Scientist: A tryptophan sits beside two arginines in a loop of our target, a DUF4019 domain-containing protein from Pseudoxanthomonas.

The target sequence is: MAEVAAQAAARIGLEDVDVPRLGMAAMRFINAIEQGQHEILWSAASATMRDGMPKDSFLGQLEQRHRELGRGTARRWVAVRVDQPAQRTRWQIGTYAVLEFSVKFGSIGLPHREVVTLRREEEGVWRLAGYAVKVA

The binder is a nanobody, starting as: QVQLVETGGGLVQPGGSLKLSCAASGSSISDYGMGWYRQAPGKQRELVATMNVYGKIDSEDSVKGRFTISRDNAKNTVYLQMNSLKPEDTAVYYCNAEEENGSMRSYWGQGTQVTVSS

The two are predicted to dock like this:
């Protein structure tokens, strides 16, 4: 039963999801992050994200990222995965999209991997549920 | 990549106590949401208790007040203290580490057997 549900979730994610819309949503969040609009991002984030971390931690992490990395260059969308947890985990039930980008930072263009996680809310709205950047 | 090894399982009488350990290597547990899950024969794996990087704990209703998750960053180890054990707690217990970035990527140990019977 779980195997069938997992396979159906993967197929539903690709067939029932507007993939270009996911990319545009992720880029809107990335642009807001790079423009320092961190308070607005917090208010626009999924309830899952706000329930999982303190606001001050969210703002502090994005401010640190802004100071340390700044604006990325040569960003390319390299992967997307849609997941729909079939049983209770520490993730709230729902449909999630995990997008990964290749991006460079700094004057020497140091490569990084940037992950944006979105959760599908009512009426098909995708809200920010996770964000991270790490050296590739 | 983080590697997880569970220890501390065994046979215990109802009402007894047991403390499970999950030793991590390859990465610091301070970078992960940590958790314990269990799977009884014929059942699906279920959440027991989790602790994210900010210290927020979530646990299954049936174990609240009896089981306590904790972490020791210096030893890179996560624990599950299990008190007032019942036969229905019999299961293989798995440690889980999940990247805190929301990517839903996680890593599992091989599990340790806990058996509660008279």
């Amino acid at each position: 039963m779980a195997e069938v549900a997992a396979q159906a979730a993967a197929r539903i994610g690709l067939e029932d999801v507007d993939v270009p819309r996911l990319g545009m949503a992720a880029m809107r969040f990335i642009n807001a992050i790079e423009q320092g609009q961190h308070e607005i991002l917090w208010s626009a984030a999924s309830a899952t994200m706000r329930d999982g971390m303190p606001k001050d931690s969210f703002l502090g992490q994005l401010e640190q990222r802004h100071r340390e990395l700044g604006r990325g260059t040569a960003r390319r969308w390299v992967a997307v995965r849609v997941d729909q947890p079939a049983q209770r985990t520490r993730w709230q039930i729902g449909t999630y999209a995990v997008l990964e980008f290749s991006v460079k930072f700094g004057s020497i263009g140091l490569p990084h991997r940037e992950v944006v996680t979105l959760r599908r809310e009512e009426e098909g709205v995708w809200r920010l549920a996770g964000y991270a950047v790490k050296v590739a | 990549q983080v590697q997880l090894v569970e220890t501390g399982g065994g046979l215990v009488q109802p009402g007894g106590s047991l403390k499970l350990s999950c030793a991590a290597s390859g990465s610091s547990i301070s970078d992960y949401g940590m958790g314990w899950y269990r799977q009884a024969p014929g059942k699906q794996r279920e959440l027991v208790a989790t602790m994210n990087v900010y210290g927020k704990i979530d646990s299954e209703d049936s174990v609240k007040g009896r089981f306590t998750i904790s972490r020791d960053n210096a030893k890179n180890t996560v624990y599950l203290q299990m008190n007032s054990l019942k036969p229905e707690d019999t299961a293989v217990y798995y440690c889980n580490a999940e990247e805190e970035n929301g990517s839903m990527r996680s890593y599992w140990g091989q599990g340790t057997q806990v058996t509660v019977s008279s």

Colleague: Both the structures and the effects of each change are computed, not measured. Each variant is compared with the template, the best design so far.

Scientist: Is the nanobody a worse binder than the template after D58Y?

Colleague: Yes, it is predicted to bind worse. Asp58, in CDR2, forms a salt bridge with target Arg88. Tyrosine still lies against that arginine, but packing probably cannot replace the charge pairing.

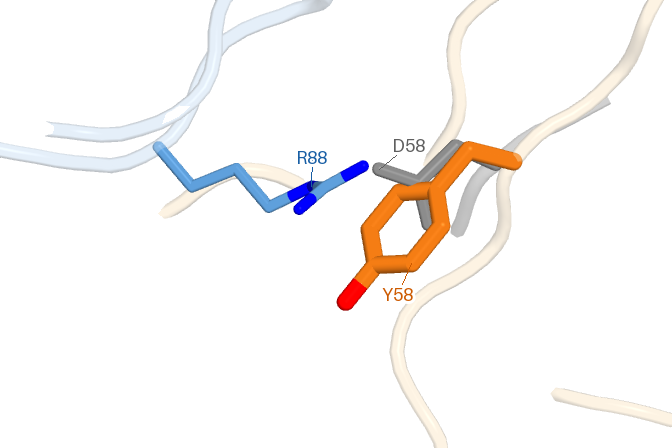
D58Y beside target Arg88, with the old side chain gray, the new one orange and target residues blue. The close-ups each come from a single predicted structure, whose polar contacts are dashed; only those that persist from model to model count as bonds in the text.

Scientist: Do G33D and G102T together improve, impair or maintain binding?

Colleague: They likely impair it greatly. In the template, CDR1's Gly33 has no steady contact, while the backbone of CDR3's Gly102 hydrogen-bonds to target Thr117. The variant cannot be placed reliably, so neither change can be singled out.

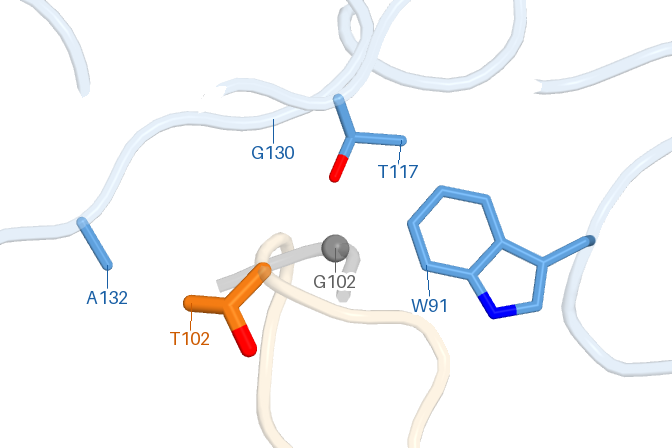
G102T with target Trp91, Thr117, Gly130 and Ala132.

Scientist: Does Y54R favour or disfavour binding?

Colleague: It disfavours binding in the prediction. Tyr54, in CDR2, rests on target Met53, Pro54 and Ser57 and hydrogen-bonds to Gln61. The arginine's placement is uncertain, but a flexible, charged chain plausibly covers this patch less well than a ring.

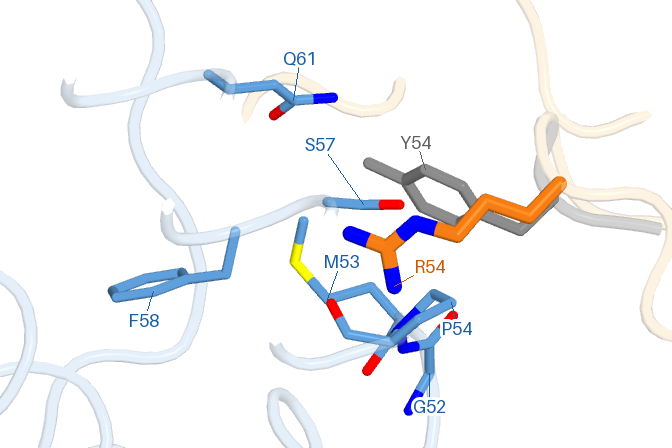
Y54R laid onto the template's pose, with target Met53, Pro54, Ser57 and Gln61.

Scientist: Would it bind better or worse after G33N and R105S?

Colleague: Worse, as modelled. Asn33 gains contact with target Arg90. CDR3's Arg105 sits near the like-charged target Arg81 but also pairs with target Glu100, whereas serine only grazes Arg81. Losing that salt bridge may outweigh any relief from repulsion, though Asn33 could also be responsible.

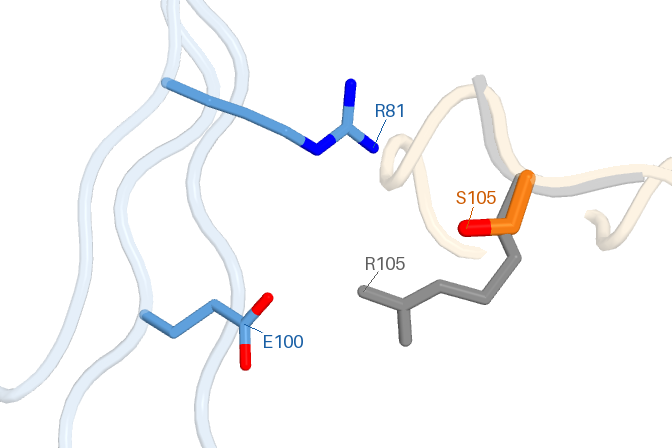
R105S with target Arg81 and Glu100.

Scientist: Should G33D and M104G go into affinity maturation?

Colleague: No; they are predicted to undermine binding severely. Met104, in CDR3, nestles against target Asp83, Pro85, Trp91 and Tyr96, and glycine has no side chain to fill that space. Still, no dependable pose emerges, and Asp33 may share the blame.

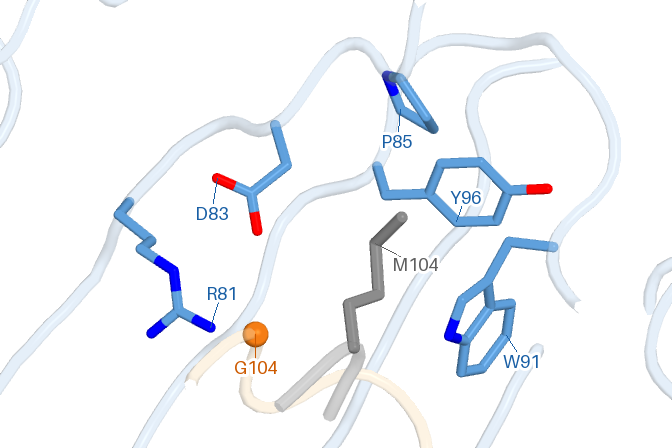
M104G with target Asp83, Pro85, Trp91 and Tyr96.

Scientist: Do T50Y and M104A weaken binding?

Colleague: Yes, they are expected to. Thr50, in CDR2, only brushes target Arg90. Tyrosine adds bulk there, while alanine removes most of Met104's packing surface. Either could matter, and the new contacts are unresolved.

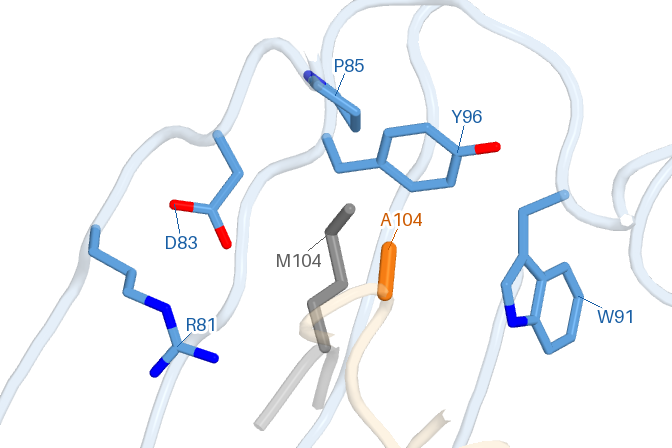
M104A with target Asp83, Pro85, Trp91 and Tyr96.

Scientist: Is it a worse binder after E98L and M104V?

Colleague: Yes, far worse by prediction. CDR3's Glu98 forms a salt bridge with target Arg90 and a hydrogen bond with Trp91, neither of which a leucine side chain can make. Valine is shorter than methionine and branches near the backbone. Without a trustworthy pose, both remain suspects.

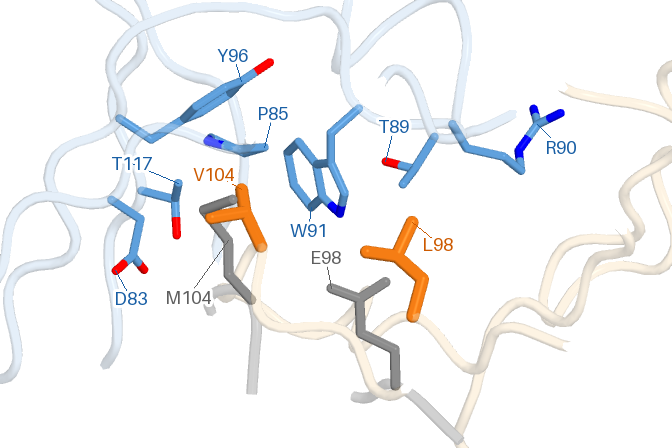
E98L and M104V with target Pro85, Arg90, Trp91 and Tyr96.

Scientist: Would you estimate that N101V improves, impairs or maintains binding?

Colleague: It likely impairs it greatly. Asn101, in CDR3, touches target Ala132. Valine's branching might strain the loop, but the variant's contacts are too uncertain to explain the loss.

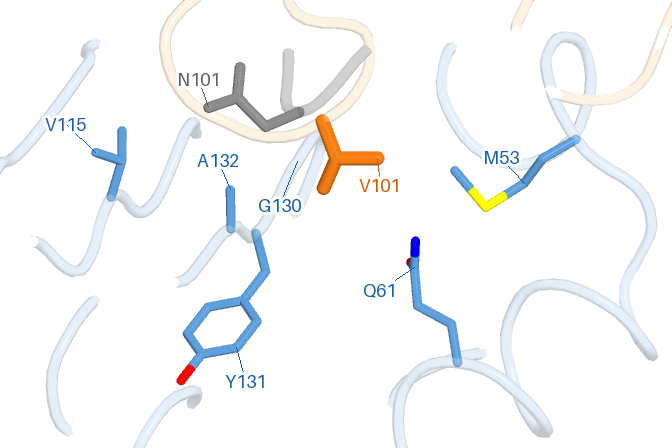
N101V with target Gly130, Tyr131 and Ala132.

Scientist: Do N101D and G102K favour or disfavour binding?

Colleague: They favour predicted binding, and this variant becomes the template. Asp101 trades the contact with target Ala132 for a salt bridge with Lys134. Lys102 keeps the backbone hydrogen bond to target Thr117 and adds packing along Gly130, Tyr131 and Ala132, a strand its long hydrocarbon stem may suit. Either change could supply the gain.

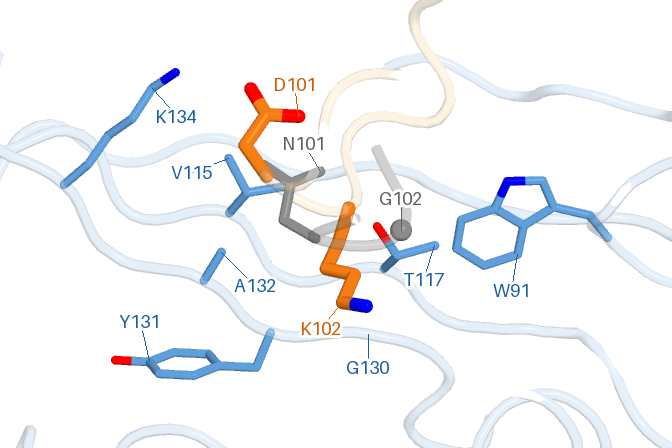
N101D and G102K with target Thr117, Tyr131, Ala132 and Lys134.

Scientist: Would it bind better or worse after D101L and K102F?

Colleague: Much worse, as computed. Leucine cannot keep the salt bridge to target Lys134, and phenylalanine puts a rigid ring where lysine lies along the strand. No reliable arrangement shows which matters more.

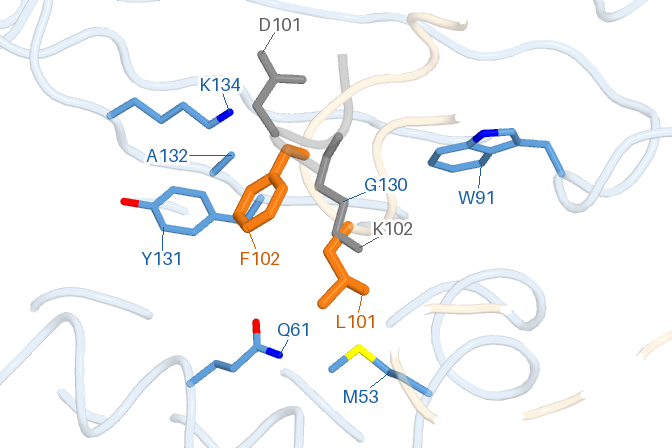
D101L and K102F with target Tyr131, Ala132 and Lys134.

Scientist: Should K56N and K102Y go into affinity maturation?

Colleague: They are optional; predicted binding is about the same, and the template stays. CDR2's position 56 has no steady contact in either design. Tyr102 preserves the backbone bond to target Thr117 and the packing on Gly130 and Tyr131, exchanging Ala132 for Trp91. That suggests a positive charge is unnecessary at 102.

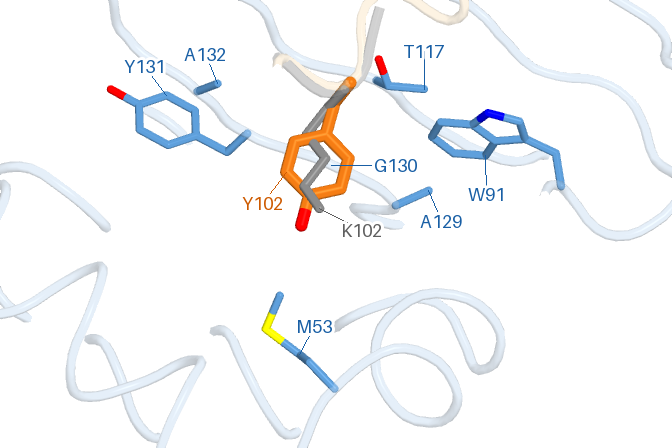
K102Y with target Trp91, Thr117, Gly130 and Tyr131.

Scientist: Does E98W weaken binding?

Colleague: Yes, predicted binding falls sharply. The change removes the carboxylate that pairs with target Arg90 and hydrogen-bonds to Trp91. The variant has no settled pose, so in this template the large ring apparently finds nothing to compensate.

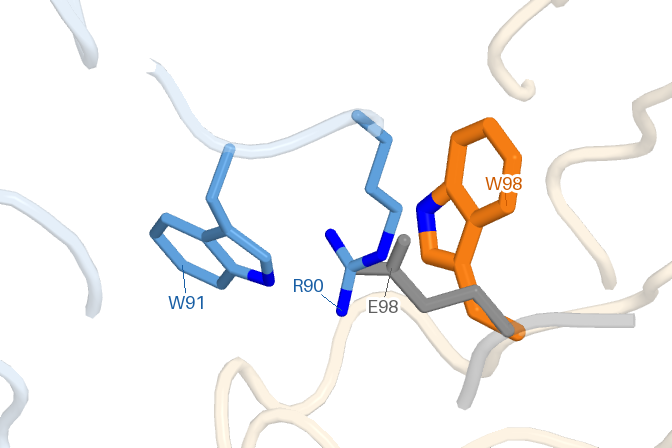
E98W with target Arg90 and Trp91.

Scientist: Is it a worse binder after D101F?

Colleague: No, it is predicted to bind better, and it becomes the template. Phe101 gives up the salt bridge to target Lys134, settles against Met49, Gly52 and Met53, and makes a backbone-to-backbone hydrogen bond with Tyr131. Methionines are good partners for an aromatic ring, which may explain the gain; given valine's result, hydrophobicity alone seems insufficient.

The pose also shifts. Target Arg88 now pairs with the binder's Glu98 instead of Asp58, and the binder's Tyr37 and Thr50 lose contact with target Thr89 and Arg90, respectively.

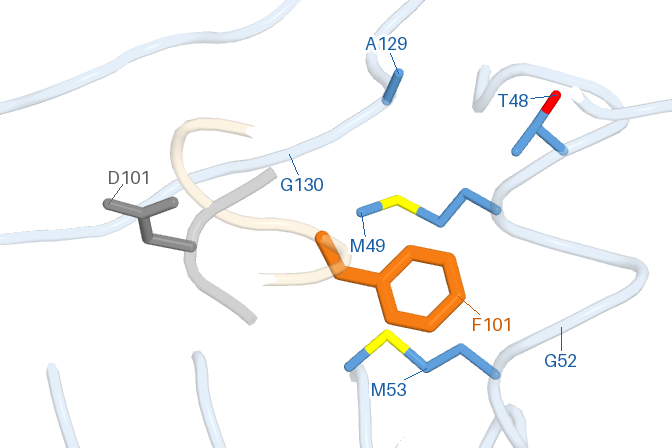
D101F, with the old binder laid onto the new pose, beside target Met49, Gly52 and Met53.

Scientist: Does M104P improve, impair or maintain binding?

Colleague: It likely impairs it. Here Met104 touches target Pro85, Tyr96 and Thr117, whereas proline touches Asp83, Trp91 and Tyr96. Target Arg88 switches to the binder's Asp58 and Glu60, leaving Glu98 against target Arg90. The binder's Phe101 loses target Met49, and its Ser103 loses a backbone bond to target Arg81. Proline's constrained backbone may reshape CDR3 at a net cost in this setting.

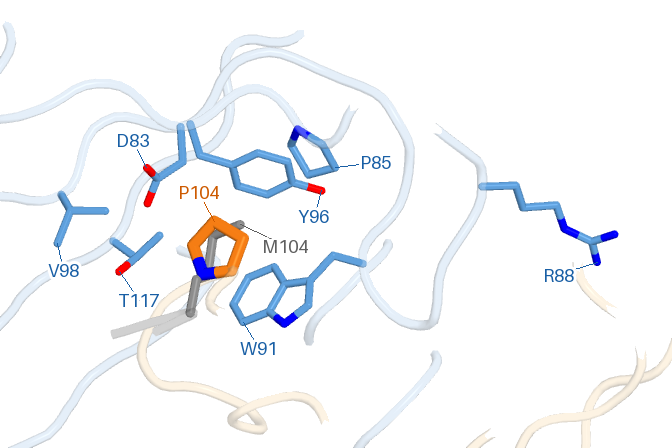
M104P with target Asp83, Pro85, Trp91, Tyr96 and Thr117.

Scientist: Do E98W and M104P together favour or disfavour binding?

Colleague: They favour it in the prediction, and both are kept. The pose shifts, and Trp98 lies against target Thr89, Arg90 and Trp91. Pro104 covers target Asp83, Pro85, Trp91 and Tyr96, leaving Thr117. Target Arg88 loses its partner Glu98 but regains the binder's Asp58, and its backbone hydrogen-bonds to framework Tyr37. Framework Arg45 adds packing on target Gln87. Meanwhile, Phe101 loses target Met49 and Gly52, and Ser103 loses its backbone bond to target Arg81.

Since proline alone lowers predicted binding, Trp98 makes the difference in this background. Its earlier setback comes alongside Asp101 and Met104, so Phe101, Pro104 or both may position the loop to accommodate it.

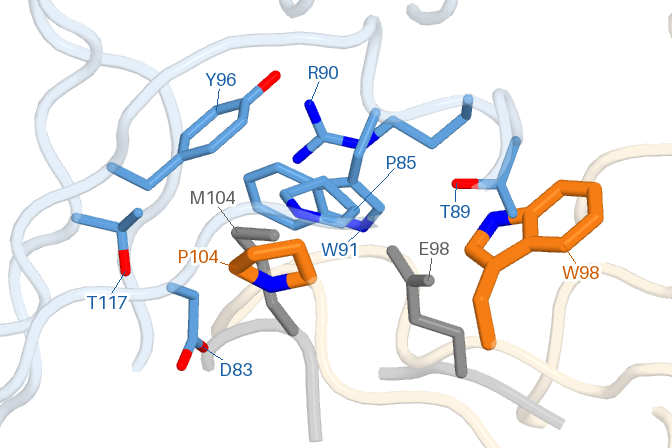
E98W and M104P with target Pro85, Thr89, Arg90, Trp91 and Tyr96.

Scientist: Which design is best overall?

Colleague: That one, predicted to bind far better than the start, with a confidently modelled interface. It carries E98W, N101F, G102K and M104P.

Its sequence is: QVQLVETGGGLVQPGGSLKLSCAASGSSISDYGMGWYRQAPGKQRELVATMNVYGKIDSEDSVKGRFTISRDNAKNTVYLQMNSLKPEDTAVYYCNAWEEFKSPRSYWGQGTQVTVSS

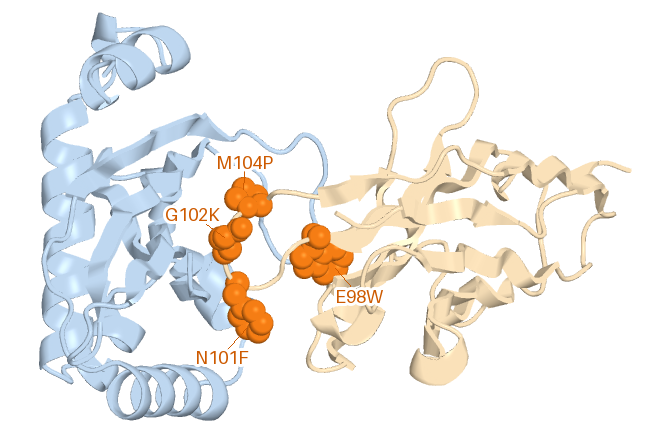
The final complex, with the target pale blue, the binder pale orange and side chains that differ from the start as orange spheres.

Scientist: So what does this target want from a binder?

Colleague: The predictions favour a CDR3 that packs around target Trp91 and makes backbone hydrogen bonds to the nearby strands at Thr117 and Tyr131. That means an aromatic ring at binder position 101 against target Met53, and a side chain at 102 that can lie along the strand, such as lysine or, in an earlier template, tyrosine. With Phe101 present, they favour Trp98 and Pro104 as a pair.

In CDR2, they favour tyrosine at 54 against target Met53 through Gln61, and an acidic residue at 58 for target Arg88. Framework Tyr37, Arg45, Leu47 and Trp108 also contact the target's Gln87 and Arg88 stretch, though no variant tests them.

They argue against arginine at 54, tyrosine at 58 and valine at 101. Replacing the binder's Gly33, or shortening its Met104 to glycine, alanine or valine, also fares poorly, though always alongside another change. Above all, avoid judging CDR3 positions in isolation, because a change that lowers predicted binding in one template can raise it with different neighbours.